Interviewer: The target is a DUF6802 domain-containing protein from Nocardiaceae: MISSGEFPGLDMPDIDASSSLDGLGAVELNSPTQDINGDGILDTITTTDDDGMHVWTDTDLDGYADHVTVVEDDGDYAAWEYHRNPDGSGEWRKTDEGRLGEK

The starting minibinder is: QKLNYYVFFHMKGKSLGPILIVLANMVLQLSPKDQERGDRILYKILKNPDEAKKYAEELADIIIEKLPNEKMKKFLKKVFGKN

The predicted pose of the binder on its target:
Amino acid sequence: MISSGEFPGLDMPDIDASSSLDGLGAVELNSPTQDINGDGILDTITTTDDDGMHVWTDTDLDGYADHVTVVEDDGDYAAWEYHRNPDGSGEWRKTDEGRLGEK
Amino acid sequence: QKLNYYVFFHMKGKSLGPILIVLANMVLQLSPKDQERGDRILYKILKNPDEAKKYAEELADIIIEKLPNEKMKKFLKKVFGKN
Repeated sequence: MISSGEFPGLDMPDIDASSSLDGLGAVELNSPTQDINGDGILDTITTTDDDGMHVWTDTDLDGYADHVTVVEDDGDYAAWEYHRNPDGSGEWRKTDEGRLGEK
Repeated sequence: QKLNYYVFFHMKGKSLGPILIVLANMVLQLSPKDQERGDRILYKILKNPDEAKKYAEELADIIIEKLPNEKMKKFLKKVFGKN
């Protein structure tokens, strides 16, 4: 069985800027490769596919992504935050979307 | 204080925020000397958000020149209309 630590980004959901994340649930951040806050703890996975870039971040260091940003190579973008309740349930809420250059 | 985190926190939810978050994470992959150049531009964006589009293009130029990752460079060339 492939552990989540062998292929950074392999276990991340395949989403794009037009995706609905309803029902996605918590996303485990396996083998983060970047340290966005400089505290020595890796907290971010940045992945690239043929269509764009994804930045998944675990800002409270609980092992699950609480933010994802997607930028497509055609300039479409979206961002979501995961909002969880104390009982462990939660939802992804889209916090931004649009097209670069149309602002 | 790490500049990448500051950019992430302050640009989250702004219309250019997504591409700036991506660019800031790419700066972390440059040499220390080139990170300093990138950080100066990121700092200008934070001080001058109305100029963010201009500075994002300057930052992309540095990354395309210096970053060895061809897949990320190809992405930036497509997004910023560079060939």

Designer: However plausible they seem, the structures and binding effects here are computed, not measured.

Interviewer: How does the binder substitution F75L look for binding?

Designer: Poor; predicted binding deteriorates. In binder helix 5, F75 rests against target G52, M53, V71, E72 and D73. Leucine may cover that patch less well, but the variant cannot be placed reliably, so its contacts are unknown.

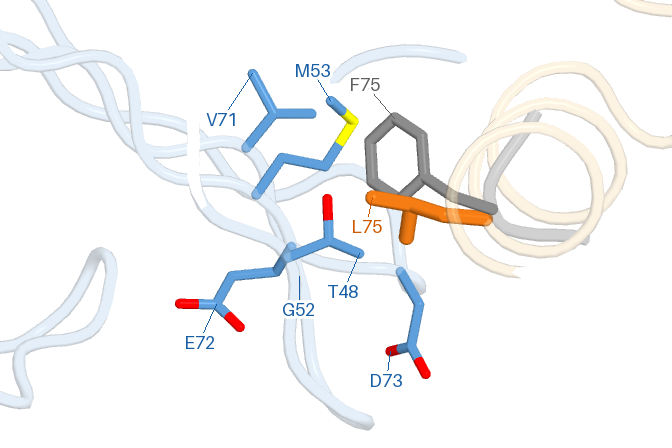
F75L near target M53, V71 and D73, with the old side chain gray, the new one orange and target residues blue. Here and below, any dashes link polar atoms that lie close in one sampled model; the text counts only contacts that most of the models share.

Interviewer: Is F8D a gain, a loss or neutral for binding?

Designer: Neutral, as modelled, so it is not kept. Neither residue at this helix 1 position touches the target steadily. Binder Y5 loses its backbone hydrogen bond and packing with target I36, at no evident cost.

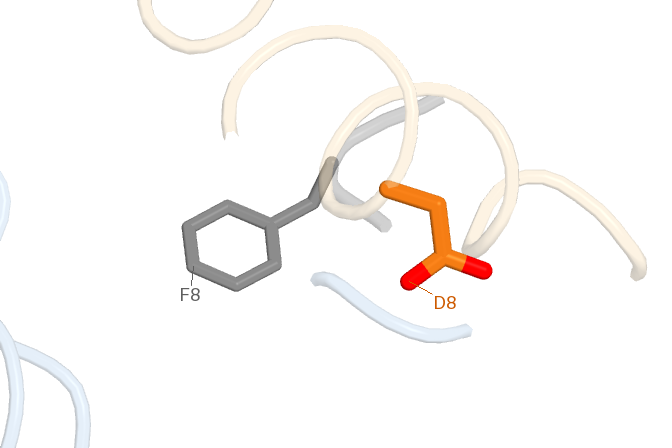
F8D, with the old binder laid onto the new pose and no target residue close enough to draw.

Interviewer: Evaluate F75N: better binder, worse binder or equivalent?

Designer: Equivalent in prediction, leaving the baseline unchanged. Asparagine gives up target V71 and E72 but hydrogen-bonds to T48 and the backbones of D49 and G52, while binder M72 moves from target M53 to T48. These polar bonds, which leucine's side chain cannot make, may compensate for the missing ring.

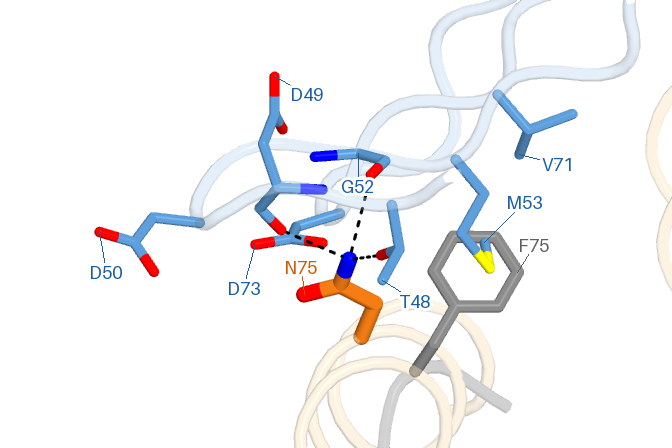
F75N near target T48, D49, G52 and M53.

Interviewer: How does M26N look?

Designer: Very poor; predicted binding deteriorates sharply. In helix 2, M26 lies against target M53, and with asparagine no dependable pose emerges. A short polar amide probably makes a bad partner for that greasy methionine.

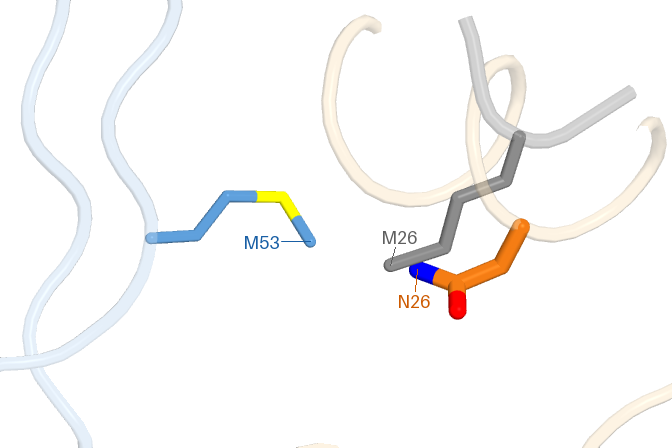
M26N beside target M53.

Interviewer: Label M72L as gain, loss or neutral.

Designer: A predicted loss. M72 meets target M53 from helix 5, whereas the leucine variant's placement is uncertain. Both residues are hydrophobic, so leucine's branching or shorter reach may be the difficulty.

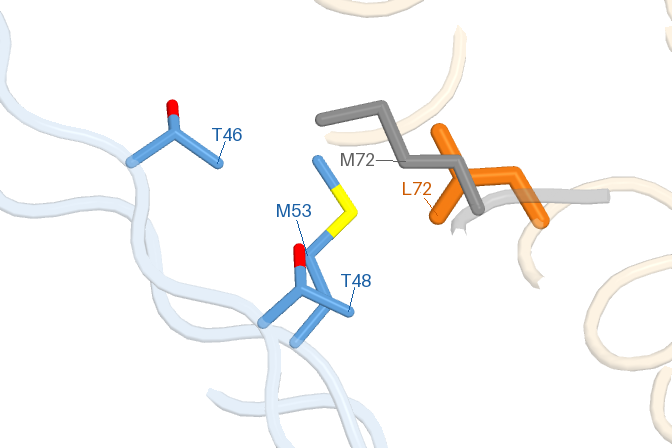
M72L near target T46, T48 and M53.

Interviewer: Is F8M better, worse or equivalent?

Designer: Equivalent in computed binding. Unlike phenylalanine, methionine settles against target I36 and T57, and binder L28 picks up target Q34. The extra contacts bring no clear benefit, so the starting design remains the baseline.

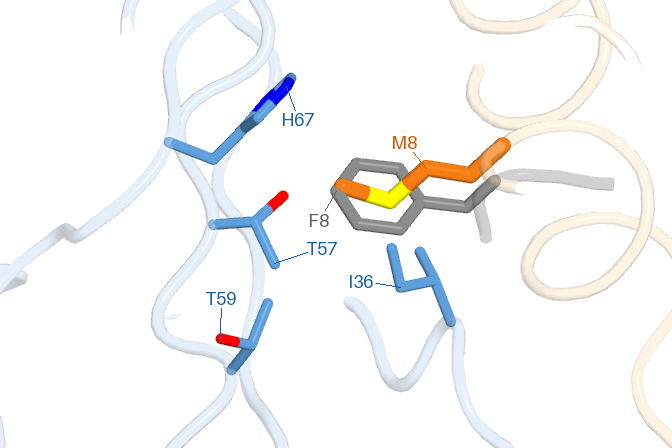
F8M near target I36, T57, T59 and H67.

Interviewer: How does P18E look for binding?

Designer: Poor; binding is expected to weaken. In helix 2, P18 nestles against target T69 and Y77. Glutamate yields no trustworthy pose, perhaps because a flexible, charged chain suits that surface less than a compact nonpolar ring.

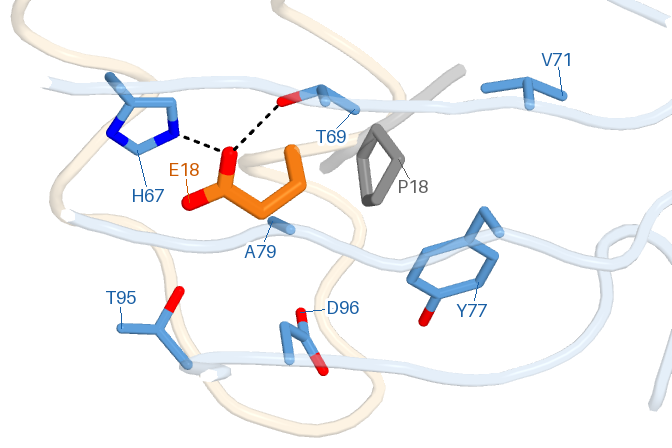
P18E near target T69, Y77 and D96.

Interviewer: Gain, loss or neutral for M72Q?

Designer: A large predicted gain, and this becomes the baseline. Glutamine preserves methionine's contact with target M53 and adds packing and a hydrogen bond with T48. Its unbranched chain and polar tip seem to serve both neighbours. Over in helix 1, binder Y6 gains a hydrogen bond to target D43, and binder F9 meets target T57.

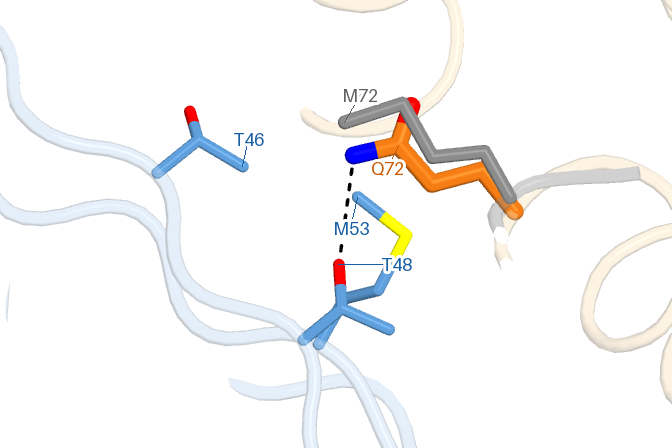
M72Q near target T46, T48 and M53.

Interviewer: Evaluate F9Y on that baseline.

Designer: A far worse binder, by prediction. F9 lies against target T57 and H67, while tyrosine only grazes T59. Nearby contacts rearrange: binder Y5 and Y6 lose their packing on target I36, and binder F8 takes it up. The added hydroxyl may not fit where the plain ring sits.

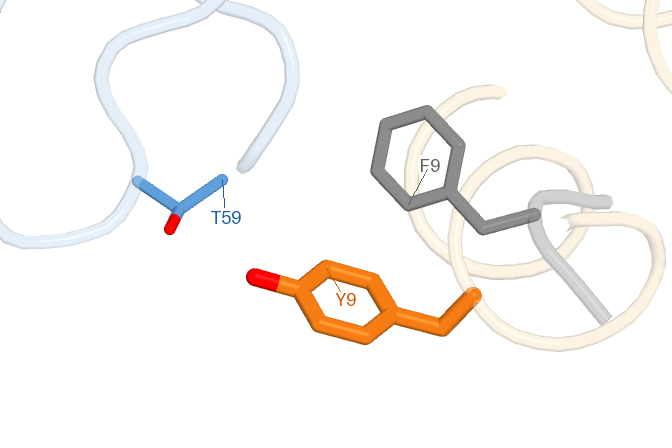
F9Y near target T59, with the old binder laid onto the new pose.

Interviewer: How does L28D look?

Designer: Very poor; modelled binding falls steeply. In helix 2, L28 leans on target I36, but aspartate merely brushes target Q34 and D35. The pose shifts, and binder Y6 loses target I36 and N37. Replacing a hydrophobic contact with a negative charge near acidic D35 is a likely cause.

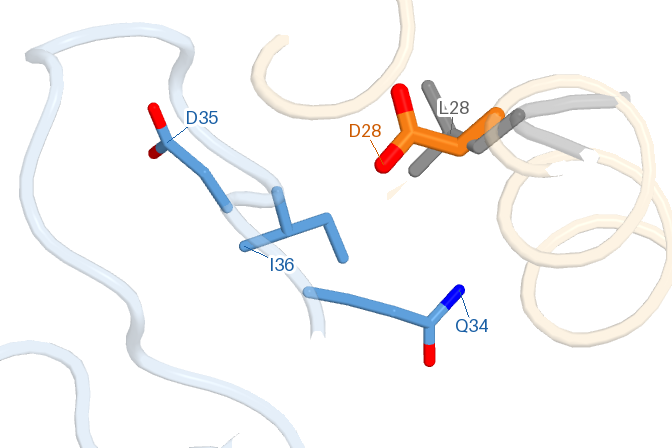
L28D near target Q34, D35 and I36.

Interviewer: Which label fits Q72S: gain, loss or neutral?

Designer: A large predicted loss. Serine still hydrogen-bonds to target T48 but lacks glutamine's packing against T48 and M53, and contacts around the binder's N-terminus reshuffle. Taken with methionine and leucine, this suggests the position benefits from reach and a polar tip together.

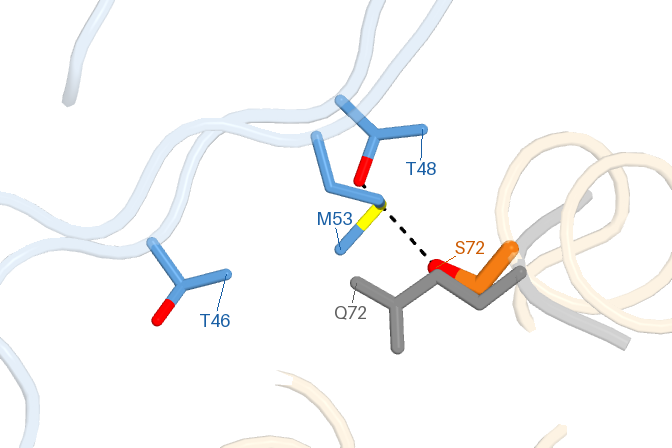
Q72S near target T46, T48 and M53.

Interviewer: Evaluate V79I: better, worse or equivalent?

Designer: Far worse in predicted binding. In helix 5, isoleucine retains valine's contact with target D73 and adds L100, yet binder Y6 loses target I36, N37 and its hydrogen bond to D43. The local contacts don't explain the drop; extra bulk here might unseat helix 1.

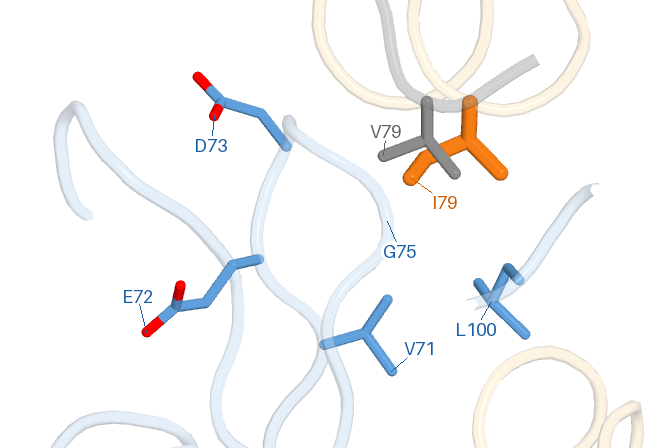
V79I near target D73 and L100.

Interviewer: How does V22P look for binding?

Designer: Very poor; computed binding deteriorates greatly. V22 sits against target M53 and V71, and the proline variant has no reliable placement. Proline lacks the backbone NH that bonds within a helix, so it probably distorts helix 2.

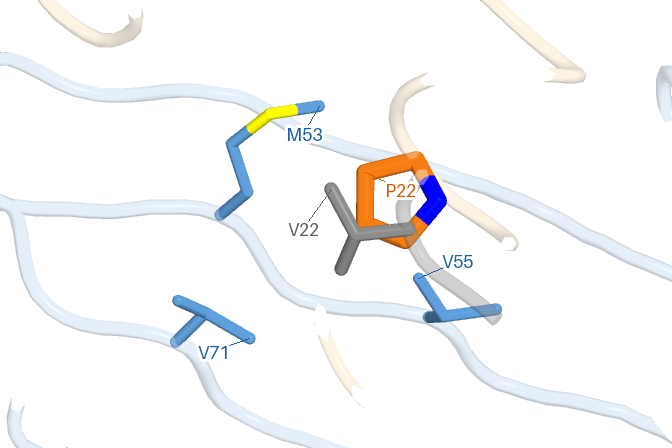
V22P near target M53, V55 and V71.

Interviewer: Label I21V as gain, loss or neutral.

Designer: A predicted gain, and it joins M72Q in the baseline. Both side chains touch target V55 and T69 from helix 2, while binder F9 now also reaches target I36. Trimming one carbon may let the binder seat more comfortably, though the unchanged local partners leave the cause unclear.

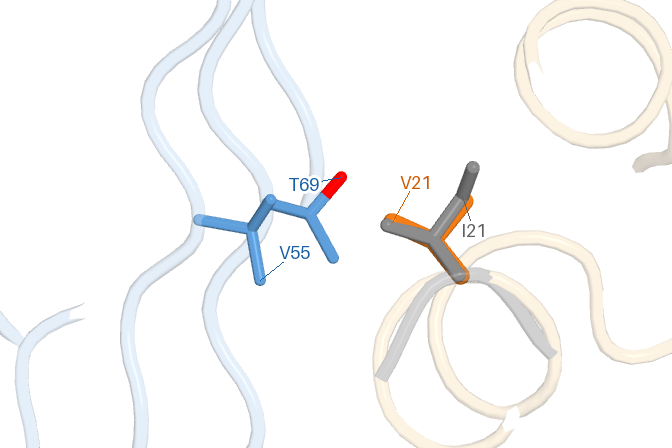
I21V beside target V55 and T69.

Interviewer: With V21 in place, is F9Y better, worse or equivalent?

Designer: Again far worse, as modelled. F9 now contacts target I36, T57, T59 and H67, of which tyrosine holds only T59. Binder Y5 and Y6 lose their packing on target I36, as in the earlier step, reinforcing the idea that the hydroxyl is hard to accommodate.

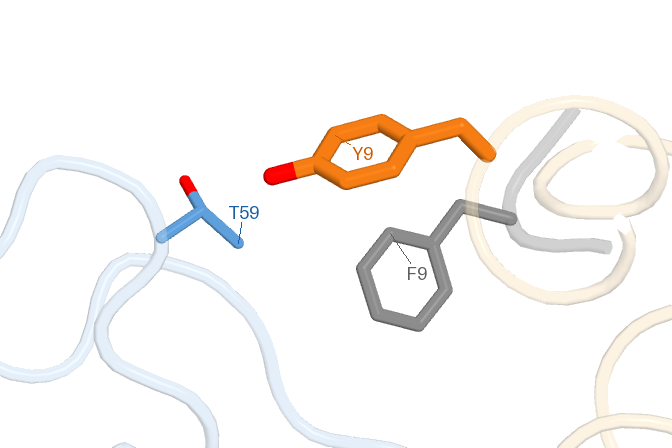
F9Y beside target T59, with the old binder overlaid on the new pose.

Interviewer: How does N25T look?

Designer: Promising: predicted binding improves, and the substitution is kept. In helix 2, threonine retains the backbone hydrogen bond to target Q34 and the packing on V55, but drops asparagine's other hydrogen bonds to Q34 and T46. Binder I19 gains target L100 and binder L28 gains target Q34, while binder K12 and L16 shed some packing. Threonine's methyl group may suit the nonpolar V55, but the contacts give no firm explanation.

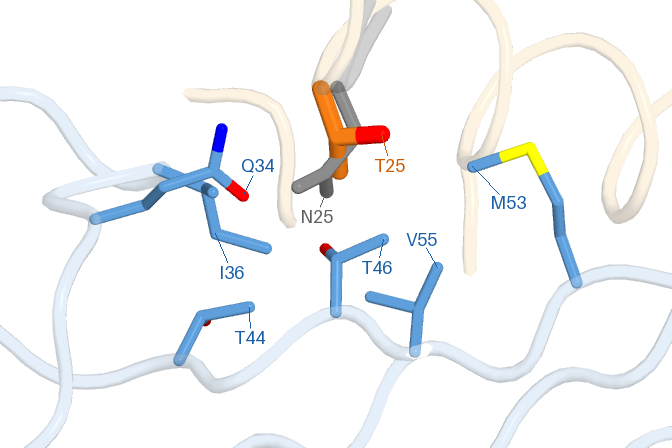
N25T near target Q34, T46 and V55.

Interviewer: Which design is best overall?

Designer: M72Q/I21V/N25T, which has a confidently modelled interface and is predicted to bind far better than the start: QKLNYYVFFHMKGKSLGPILVVLATMVLQLSPKDQERGDRILYKILKNPDEAKKYAEELADIIIEKLPNEKQKKFLKKVFGKN

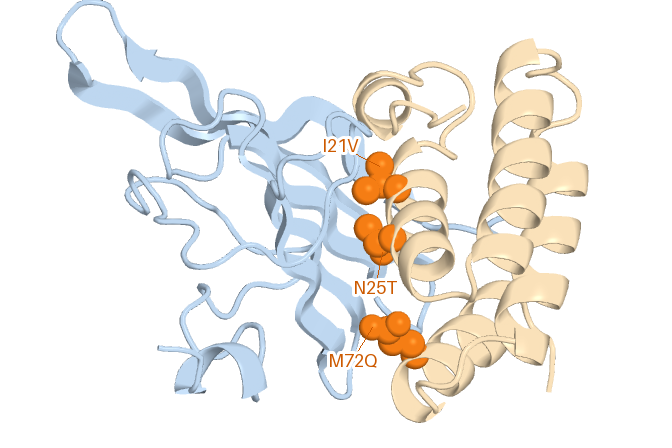
The final complex, with the target pale blue, the binder pale orange and the side chains of M72Q/I21V/N25T as orange spheres.

Interviewer: What does this target want from a binder?

Designer: The predictions favor largely nonpolar side chains along binder helix 2: P18 on target Y77, valines at 21 and 22 with T25 and M26 over the target's M53, V55, T69 and V71 strand surface, and L28 on target I36.

In helix 5, they favor glutamine at 72, spanning target T48 and M53, and valine at 79. Position 75 takes either a broad phenylalanine or a hydrogen-bonding asparagine. In helix 1, they favor phenylalanine at 9, with Y5 and Y6 holding the target's I36 loop and Y6 bonding to target D43. Binder position 8 appears tolerant, at least in the starting design.

They argue against acidic residues at binder positions 18 and 28, proline at 22, asparagine at 26, leucine at 72 or 75, and serine at 72. Even small additions, a hydroxyl at 9 or a carbon at 79, carry large predicted costs, accompanied in both cases by lost contacts in helix 1.